User: The target is a bacterial enzyme, the N-acetyltransferase that modifies ribosomal protein bS18, and the binder is a 92-residue minibinder.

Target: MRIRPSSSDDLATILIIESLTNKIPWTEQQFLSSAEVGHHSVVIEEKEGVVGFAIYSPIVPESHLLNIAITPSNQGRGLGRQLLQKVILQNQLLGVKSLTLEVRVSNNSAISLYESEGFLKDAIRPDYYSGVVREDALLMSLLIK

Starting binder: MEILRDLMQRPPGDIDEDVRAMEEILDLFYNEEPENLEDGYEVSEDDYDDLQDLIDDVRDARDDDELERNFRAALRELDREYIVAFGLRSNN

Predicted complex (target, then binder):
Amino acid sequence: MRIRPSSSDDLATILIIESLTNKIPWTEQQFLSSAEVGHHSVVIEEKEGVVGFAIYSPIVPESHLLNIAITPSNQGRGLGRQLLQKVILQNQLLGVKSLTLEVRVSNNSAISLYESEGFLKDAIRPDYYSGVVREDALLMSLLIK
Amino acid sequence: MEILRDLMQRPPGDIDEDVRAMEEILDLFYNEEPENLEDGYEVSEDDYDDLQDLIDDVRDARDDDELERNFRAALRELDREYIVAFGLRSNN
């Protein structure tokens, strides 16, 4: 298992992972727009290749976790936690004091993971996620010492 | 877009140049529609005013520590507006 910065060669795999994991997947152009402004992007790879990614935007002393995913076939193996812990560590090394995110209020497994890593619930943003039935976002944050 | 990337990668420089760059970014969101925007995106009048207030705080910073804080605060809100404009919502 290895966590490393993304490269342009990873985009095709990231798109596949995104399409398998998100109800409203980012498009290729959205990943390109994120990369163009310089958001940080990392991948987690196993022997068979890239199995997950995370994208975050650090602007010290805050940082925003924009997207994080693990392929369905590799979920439940602690890889999501390891990737999240690496993101937290990288932000800590940059001097970030607060890491924030949004998560679907229905995504109980992700919320449980975030809480187990010390994230606290901050607020509800109504109708944040689009779709046939819109969904609220739970805003969460982690204080990094 | 290249302007925002540049500002995000460096510490504050010349105040007048940084403020002009930030106002140019704000003007692009308000007066132009960059390609690939999220459907129905518009900068609200309140968001425009809030962004301009943060940029004015950069202009009015009284020492290097205040400049650094205000520069970062303005950049965070410009980045947040970029995230909204291009639909870069958290996937979780």
């Amino acid at each position: 298992m290895r966590i490393r910065p993304s490269s342009s060669d990873d985009l095709a795999t990231i798109l596949i992972i995104e399409s398998l994991t998100n109800k409203i997947p980012w498009t290729e152009q959205q990943f390109l727009s994120s990369a163009e402004v310089g958001h940080h992007s990392v991948v987690i790879e196993e022997k068979e290749g890239v199995v997950g990614f995370a994208i975050y935007s650090p602007i010290v002393p805050e940082s925003h976790l924009l997207n994080i995913a693990i392929t369905p076939s590799n979920q439940g193996r602690g890889l999501g936690r390891q990737l999240l812990q690496k993101v937290i560590l990288q932000n800590q090394l940059l001097g970030v004091k607060s890491l924030t995110l949004e998560v679907r209020v229905s995504n109980n497994s992700a919320i449980s993971l975030y809480e187990s890593e010390g994230f606290l619930k901050d607020a509800i943003r109504p109708d944040y996620y689009s779709g046939v039935v819109r969904e609220d976002a739970l805003l969460m944050s982690l204080l990094i010492k | 877009m290249e302007i925002l990337r540049d500002l995000m990668q460096r510490p504050p420089g010349d105040i007048d140049e940084d403020v002009r760059a930030m106002e140019e970014i704000l003007d692009l969101f308000y007066n132009e529609e960059p390609e690939n925007l999220e459907d129905g995106y518009e900068v609200s009048e309140d968001d425009y005013d809030d962004l301009q207030d943060l940029i004015d705080d950069v202009r009015d910073a009284r020492d290097d520590d205040e400049l650094e804080r205000n520069f970062r605060a303005a950049l965070r809100e410009l980045d947040r507006e970029y995230i909204v404009a291009f639909g870069l919502r958290s996937n979780n």

Where do they meet?

Expert: The binder's first and fourth helices face a target surface around Ser33, Val37 and Ile59, while its C-terminal tail runs past target Trp26, Leu66 and Tyr129. All structures and outcomes here are computed, with nothing measured. Each mutant is made from, and compared with, the best design so far.

User: Gain, loss or no change from I83A with L88E?

Expert: A large predicted loss. Ile83, in helix 4, rests on target His39 and Leu66, and Leu88, in the tail, on target Trp26, Gln30 and Ser34. The mutant cannot be placed reliably, plausibly because shrinking one hydrophobic side chain and charging another removes needed packing.

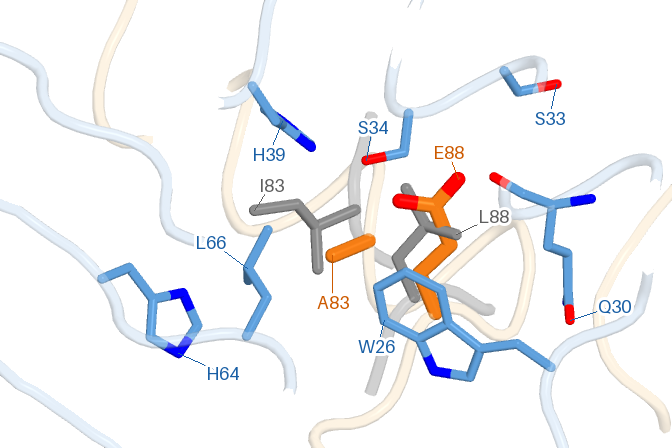
I83A and L88E near target Trp26, His39 and Leu66, with old side chains gray, new ones orange and target residues blue. In every panel, a dashed line is a polar contact in that particular model; a bond that most other predictions lack is treated as absent in the text.

User: By your estimate, do M8R and D39P strengthen, weaken or preserve binding?

Expert: They strengthen it, by this estimate, and both are carried forward. In helix 1, Met8 touches only target Ile59. Arginine keeps that contact, reaches target Gly38 and hydrogen-bonds to Ser57 and the Val37 backbone. Loop position 39 has no lasting contact, so arginine is the likelier contributor, though it is not isolated.

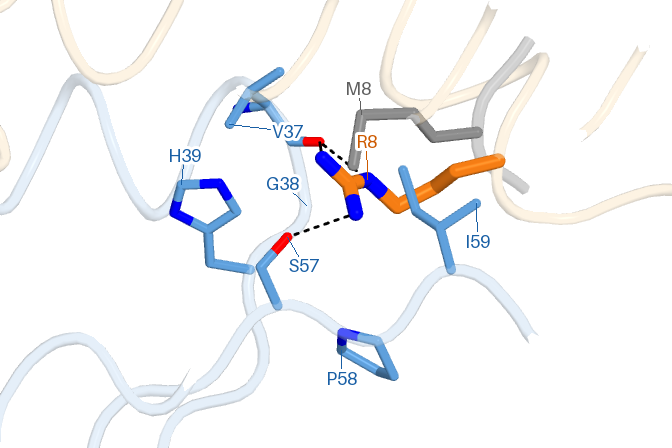
M8R beside target Val37, Ser57 and Ile59.

User: Are R8Y, N36S and Y82H likely to harm binding?

Expert: Yes, the predicted harm is severe. Tyr8 retains target Ile59 but none of arginine's hydrogen bonds, and Ser36, in a loop, loses target Gln29. In helix 4, His82 still touches target Val37, but bonds to Ser33 without Tyr82's backbone hydrogen bond. Any of these could matter.

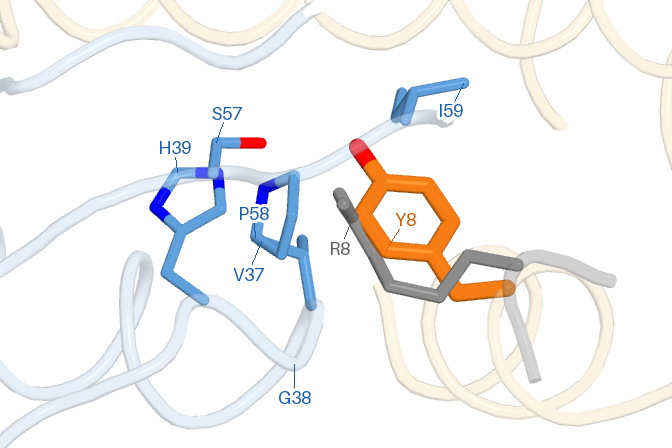
R8Y beside target Val37, Ser57 and Ile59.

User: Do F29L and F86H improve affinity?

Expert: Yes, predicted affinity improves, and both are kept. Position 29, in helix 2, makes no stable target contact. In helix 4, His86 preserves Phe86's packing on target Ser33 and backbone bond to Gln30, and adds a hydrogen bond to Ser33. A polar ring may suit that serine, although the two substitutions are not separated.

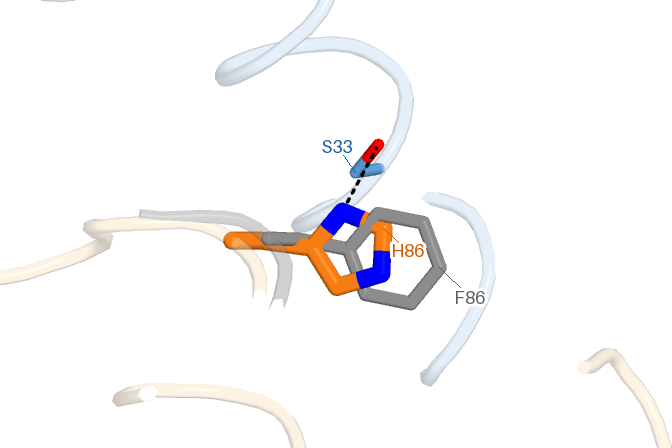
F86H beside target Ser33.

User: What would you anticipate from R76I with G87L?

Expert: A steep predicted decline. In helix 4, Ile76 keeps Arg76's packing but loses its salt bridge to target Glu62 and hydrogen bond to the Val60 backbone. At the start of the tail, Leu87 trades glycine's backbone bond to target Gln30 for packing on Trp26, Gln30 and Ser34. Leu88 already covers those residues, so crowding is possible.

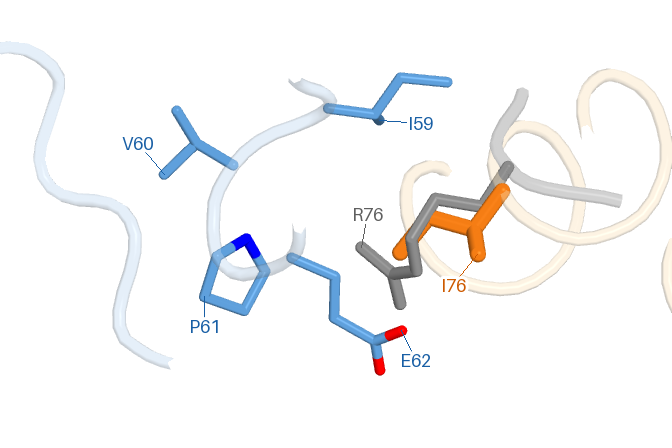
R76I near target Ile59, Val60 and Glu62.

User: Is E38R with L51I and V84E an upgrade?

Expert: More of a predicted sidegrade, so none is kept. Loop position 38 loses a faint touch on target Gln30, Glu84 in helix 4 just grazes target Tyr128, and position 51 in helix 3 remains uninvolved. All three seem peripheral.

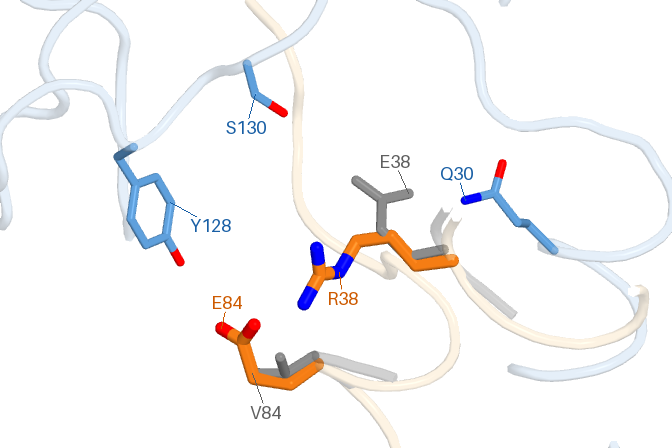
E38R and V84E near target Gln30 and Tyr128.

User: Gain, loss or no change from P11G, P34A and R72Y?

Expert: No real change is predicted, and none is adopted. Neither loop position holds the target before or after. In helix 4, Tyr72 settles against target Ile59 and Val60, which Arg72 only brushes, but that extra packing brings no evident benefit.

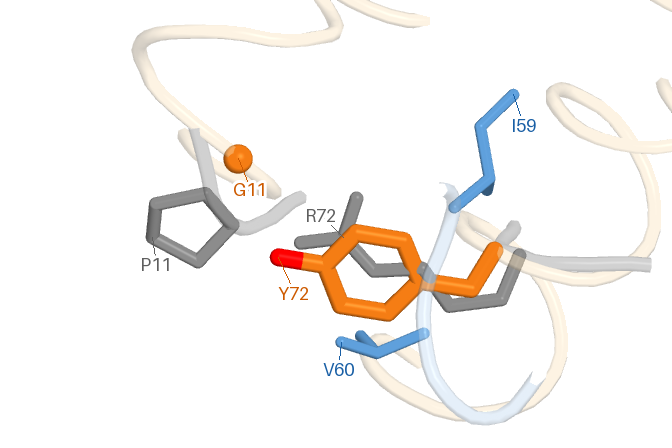
R72Y and P11G near target Ile59 and Val60.

User: Would you estimate that I25V and L51I strengthen, weaken or preserve binding?

Expert: They preserve it, by this estimate, and are set aside. These are conservative substitutions in helices 2 and 3, and neither position steadily engages the target here.

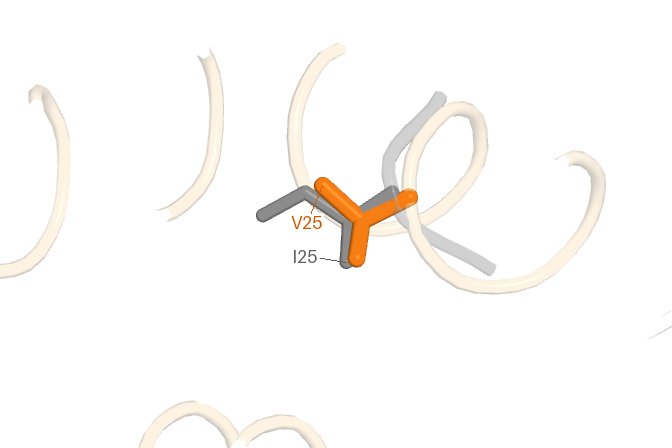
I25V, with no target residue close enough to draw.

User: Are R8K, Y82M and I83N likely to be harmful?

Expert: Yes, very harmful in the prediction. Lys8 keeps the charge and the bond to target Val37 but loses those to Ser57 and Pro58, perhaps because it lacks arginine's branched set of donors. Met82 gives up target Ser33 and hardly reaches Val37. Asn83 hydrogen-bonds to target His39 but abandons Leu66.

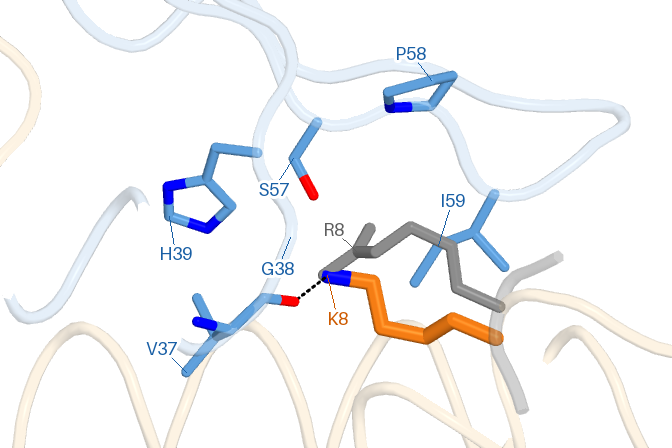
R8K beside target Val37, Ser57 and Pro58.

User: Does affinity improve with Y82T and L88F?

Expert: No, predicted affinity drops sharply. Thr82 loses target Ser33 and scarcely meets Val37, probably being too short. Phe88 adds target Ser33 and His39 to leucine's partners, but binder Asp79 and Ile83 lose His39, suggesting that the ring displaces useful contacts.

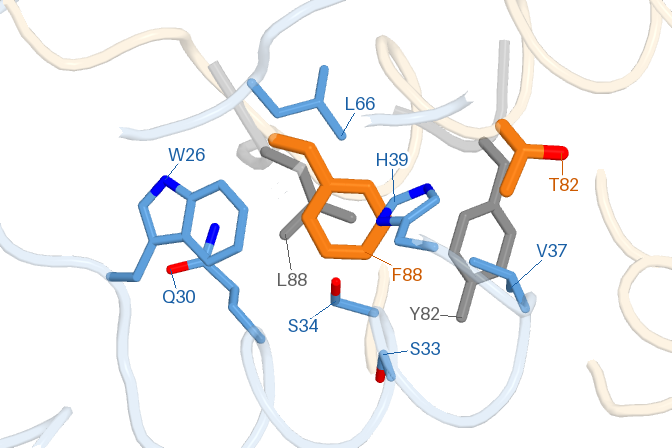
L88F and Y82T near target Trp26, Ser33, Val37 and His39.

User: What outcome would you expect from E32G with I83V?

Expert: Essentially no predicted change, so the best design so far stands. Loop position 32 has no persistent contact. Val83 lets go of target His39 but still packs on Leu66, which may be the more important partner.

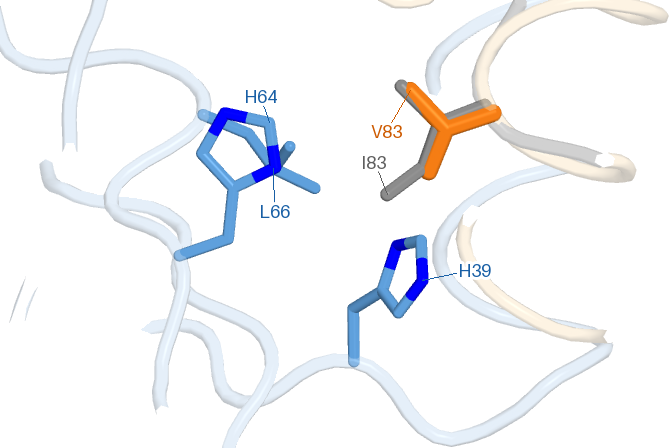
I83V near target His39 and Leu66.

User: Is E2S with R76N an upgrade?

Expert: No, a predicted sidegrade that is not kept. Near the N-terminus, position 2 skims target Glu36 either way. Asn76 keeps the packing on target Ile59 and Glu62, and bonds to the backbone of Ile59 instead of Val60. The salt bridge therefore looks dispensable, so the earlier R76I mutant may suffer from the missing backbone bond or from G87L.

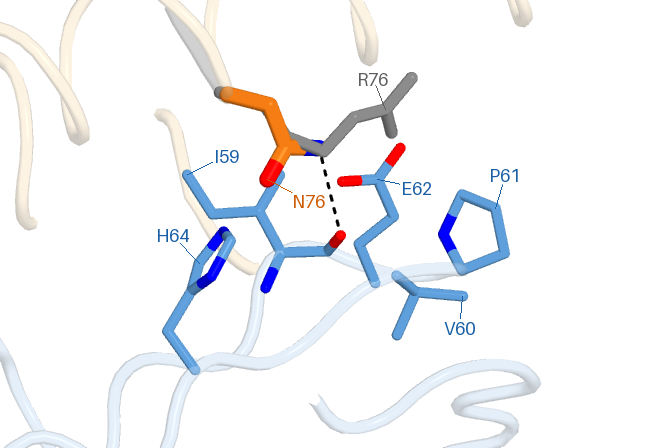
R76N near target Ile59, Val60 and Glu62.

User: Gain, loss or no change from R8Q with S90I?

Expert: A heavy predicted loss. Gln8 touches only target Ile59, losing all of arginine's hydrogen bonds. In the tail, Ile90 keeps its backbone bonds and packs on target Leu65, Leu66 and Asn67, but has no hydroxyl to replace serine's bond to the Glu102 backbone. Both may trade away useful polar contacts.

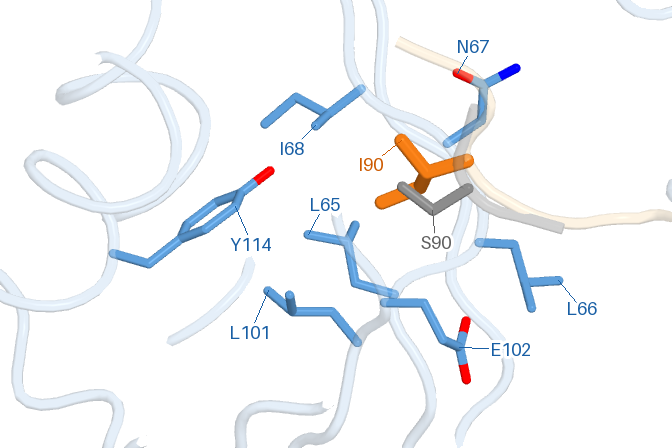
S90I near target Leu66, Asn67 and Glu102.

User: What is your estimate for M1I with N91E: stronger, weaker or preserved?

Expert: Much weaker, by this estimate. At the N-terminus, Ile1 loses target Val37 and a backbone bond to Glu36. In the tail, Glu91 keeps Asn91's contacts with target Asn22 and Ile24 and adds others, including a salt bridge to Arg104. However, binder Asn92 loses its backbone bond to that arginine, and binder Glu2 nears target Glu36, so the additions may carry a cost.

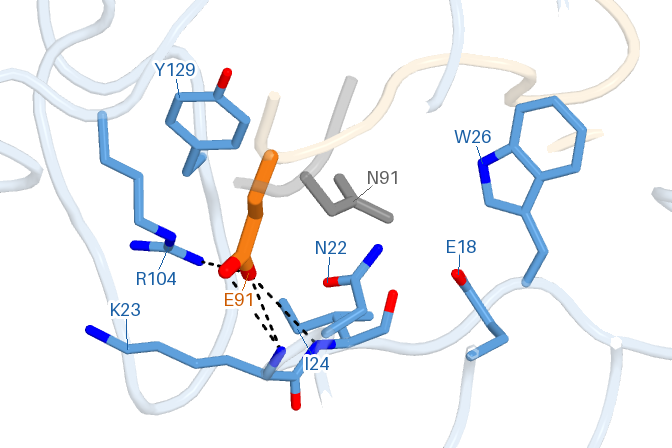
N91E near target Asn22, Ile24 and Arg104.

User: Are N70D, R72Y and I83V likely to harm binding?

Expert: No, they are predicted to help, and all are carried forward. Within helix 4, position 70 has no steady contact, Tyr72 loses arginine's slight touch on target Ile59 and Val60, and Val83 keeps only target Leu66. These contacts do not explain the gain, and R72Y and I83V each appear in earlier neutral mutants. Elsewhere, binder Leu7 gains target Ile59 and binder Arg8 gains His39 and a bond to Gly38, hinting at better seating of helix 1.

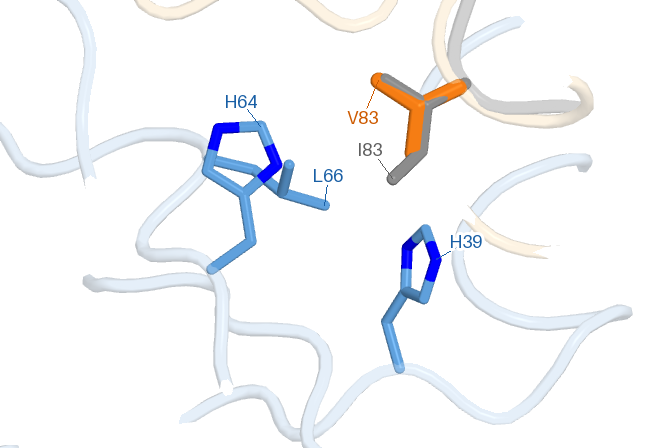
I83V beside target His39 and Leu66.

User: Do R8E and L75M improve affinity?

Expert: No, modelled affinity falls a long way, and the binder shifts. Glu8 loses arginine's entire network, plausibly because a carboxylate cannot donate hydrogen bonds to backbone carbonyls. In helix 4, Met75 sits more firmly on target Ile59 than leucine does, without rescuing the mutant.

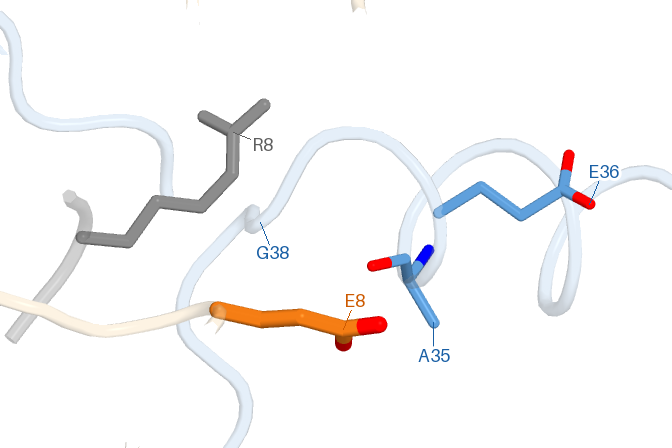
R8E near target Ala35, Glu36 and Gly38, with the old binder laid onto the new pose.

User: What would you anticipate from L4R with L88M?

Expert: A large predicted decline, with the binder repositioned. In helix 1, Arg4 loses leucine's hydrophobic contact with target Val37, and binder Arg8 loses its bonds to Val37 and Gly38. Met88 holds target Trp26 and Gln30 but not Ser34. Either substitution could unsettle the fit.

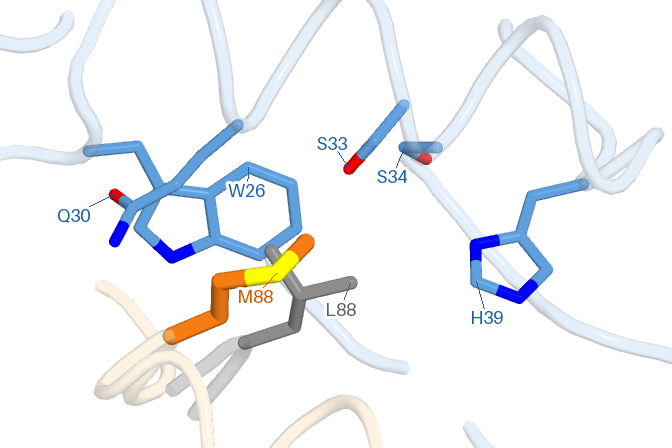
L88M near target Trp26, Gln30 and Ser34.

User: Is R8M with R10D an upgrade?

Expert: No, a major predicted downgrade, again with a shifted pose. Met8 only grazes target Gly38 through Ser41, with none of arginine's hydrogen bonds. Loop residue Asp10 loses faint contacts with target Val60 and Leu94. The lost position 8 network seems the likelier cause.

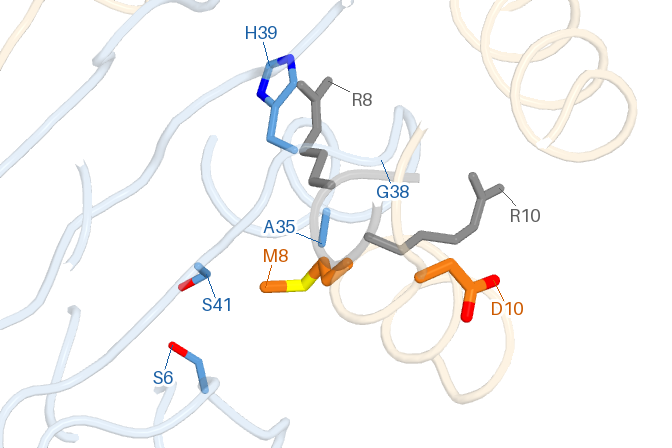
R8M and R10D near target Gly38, His39 and Ser41, with the old binder laid onto the new pose.

User: Which design is best overall, and what does this target want?

Expert: The N70D, R72Y and I83V mutant, which also carries M8R, D39P, F29L and F86H. It is predicted to bind far better than the start, with a confidently modelled interface.

Final binder: MEILRDLRQRPPGDIDEDVRAMEEILDLLYNEEPENLEPGYEVSEDDYDDLQDLIDDVRDARDDDELERDFYAALRELDREYVVAHGLRSNN

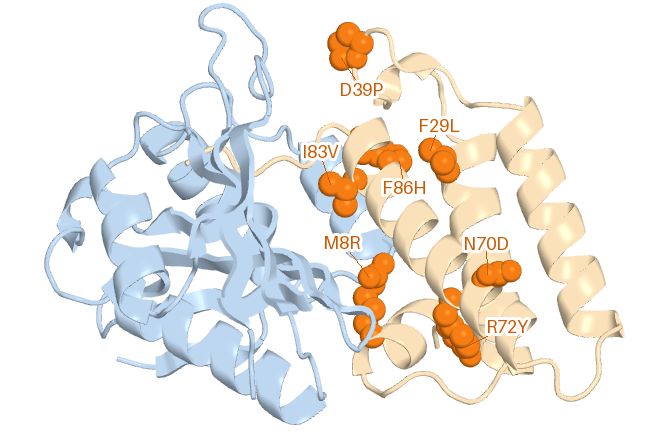
The final complex, with the target pale blue, the binder pale orange and side chains that differ from the start as orange spheres.

The predictions favor arginine at binder position 8, hydrogen-bonding to target Ser57 and the backbone of Val37, Gly38 and Pro58. Every mutant replacing it fares much worse, although each carries other substitutions too. They also favor aliphatic side chains: Leu4 on target Val37, valine or isoleucine at 83 on target Leu66, and Leu88 on target Trp26, Gln30 and Ser34.

Around target Ser33, the favored binder residues are Tyr82 and His86, and in the tail they are Gly87, Ser90 and Asn91. Position 76 accepts arginine or asparagine. The predictions argue against shortening 82, making 83 tiny or polar, putting charge at 4 or 88, and enlarging tail residues simply to add contacts.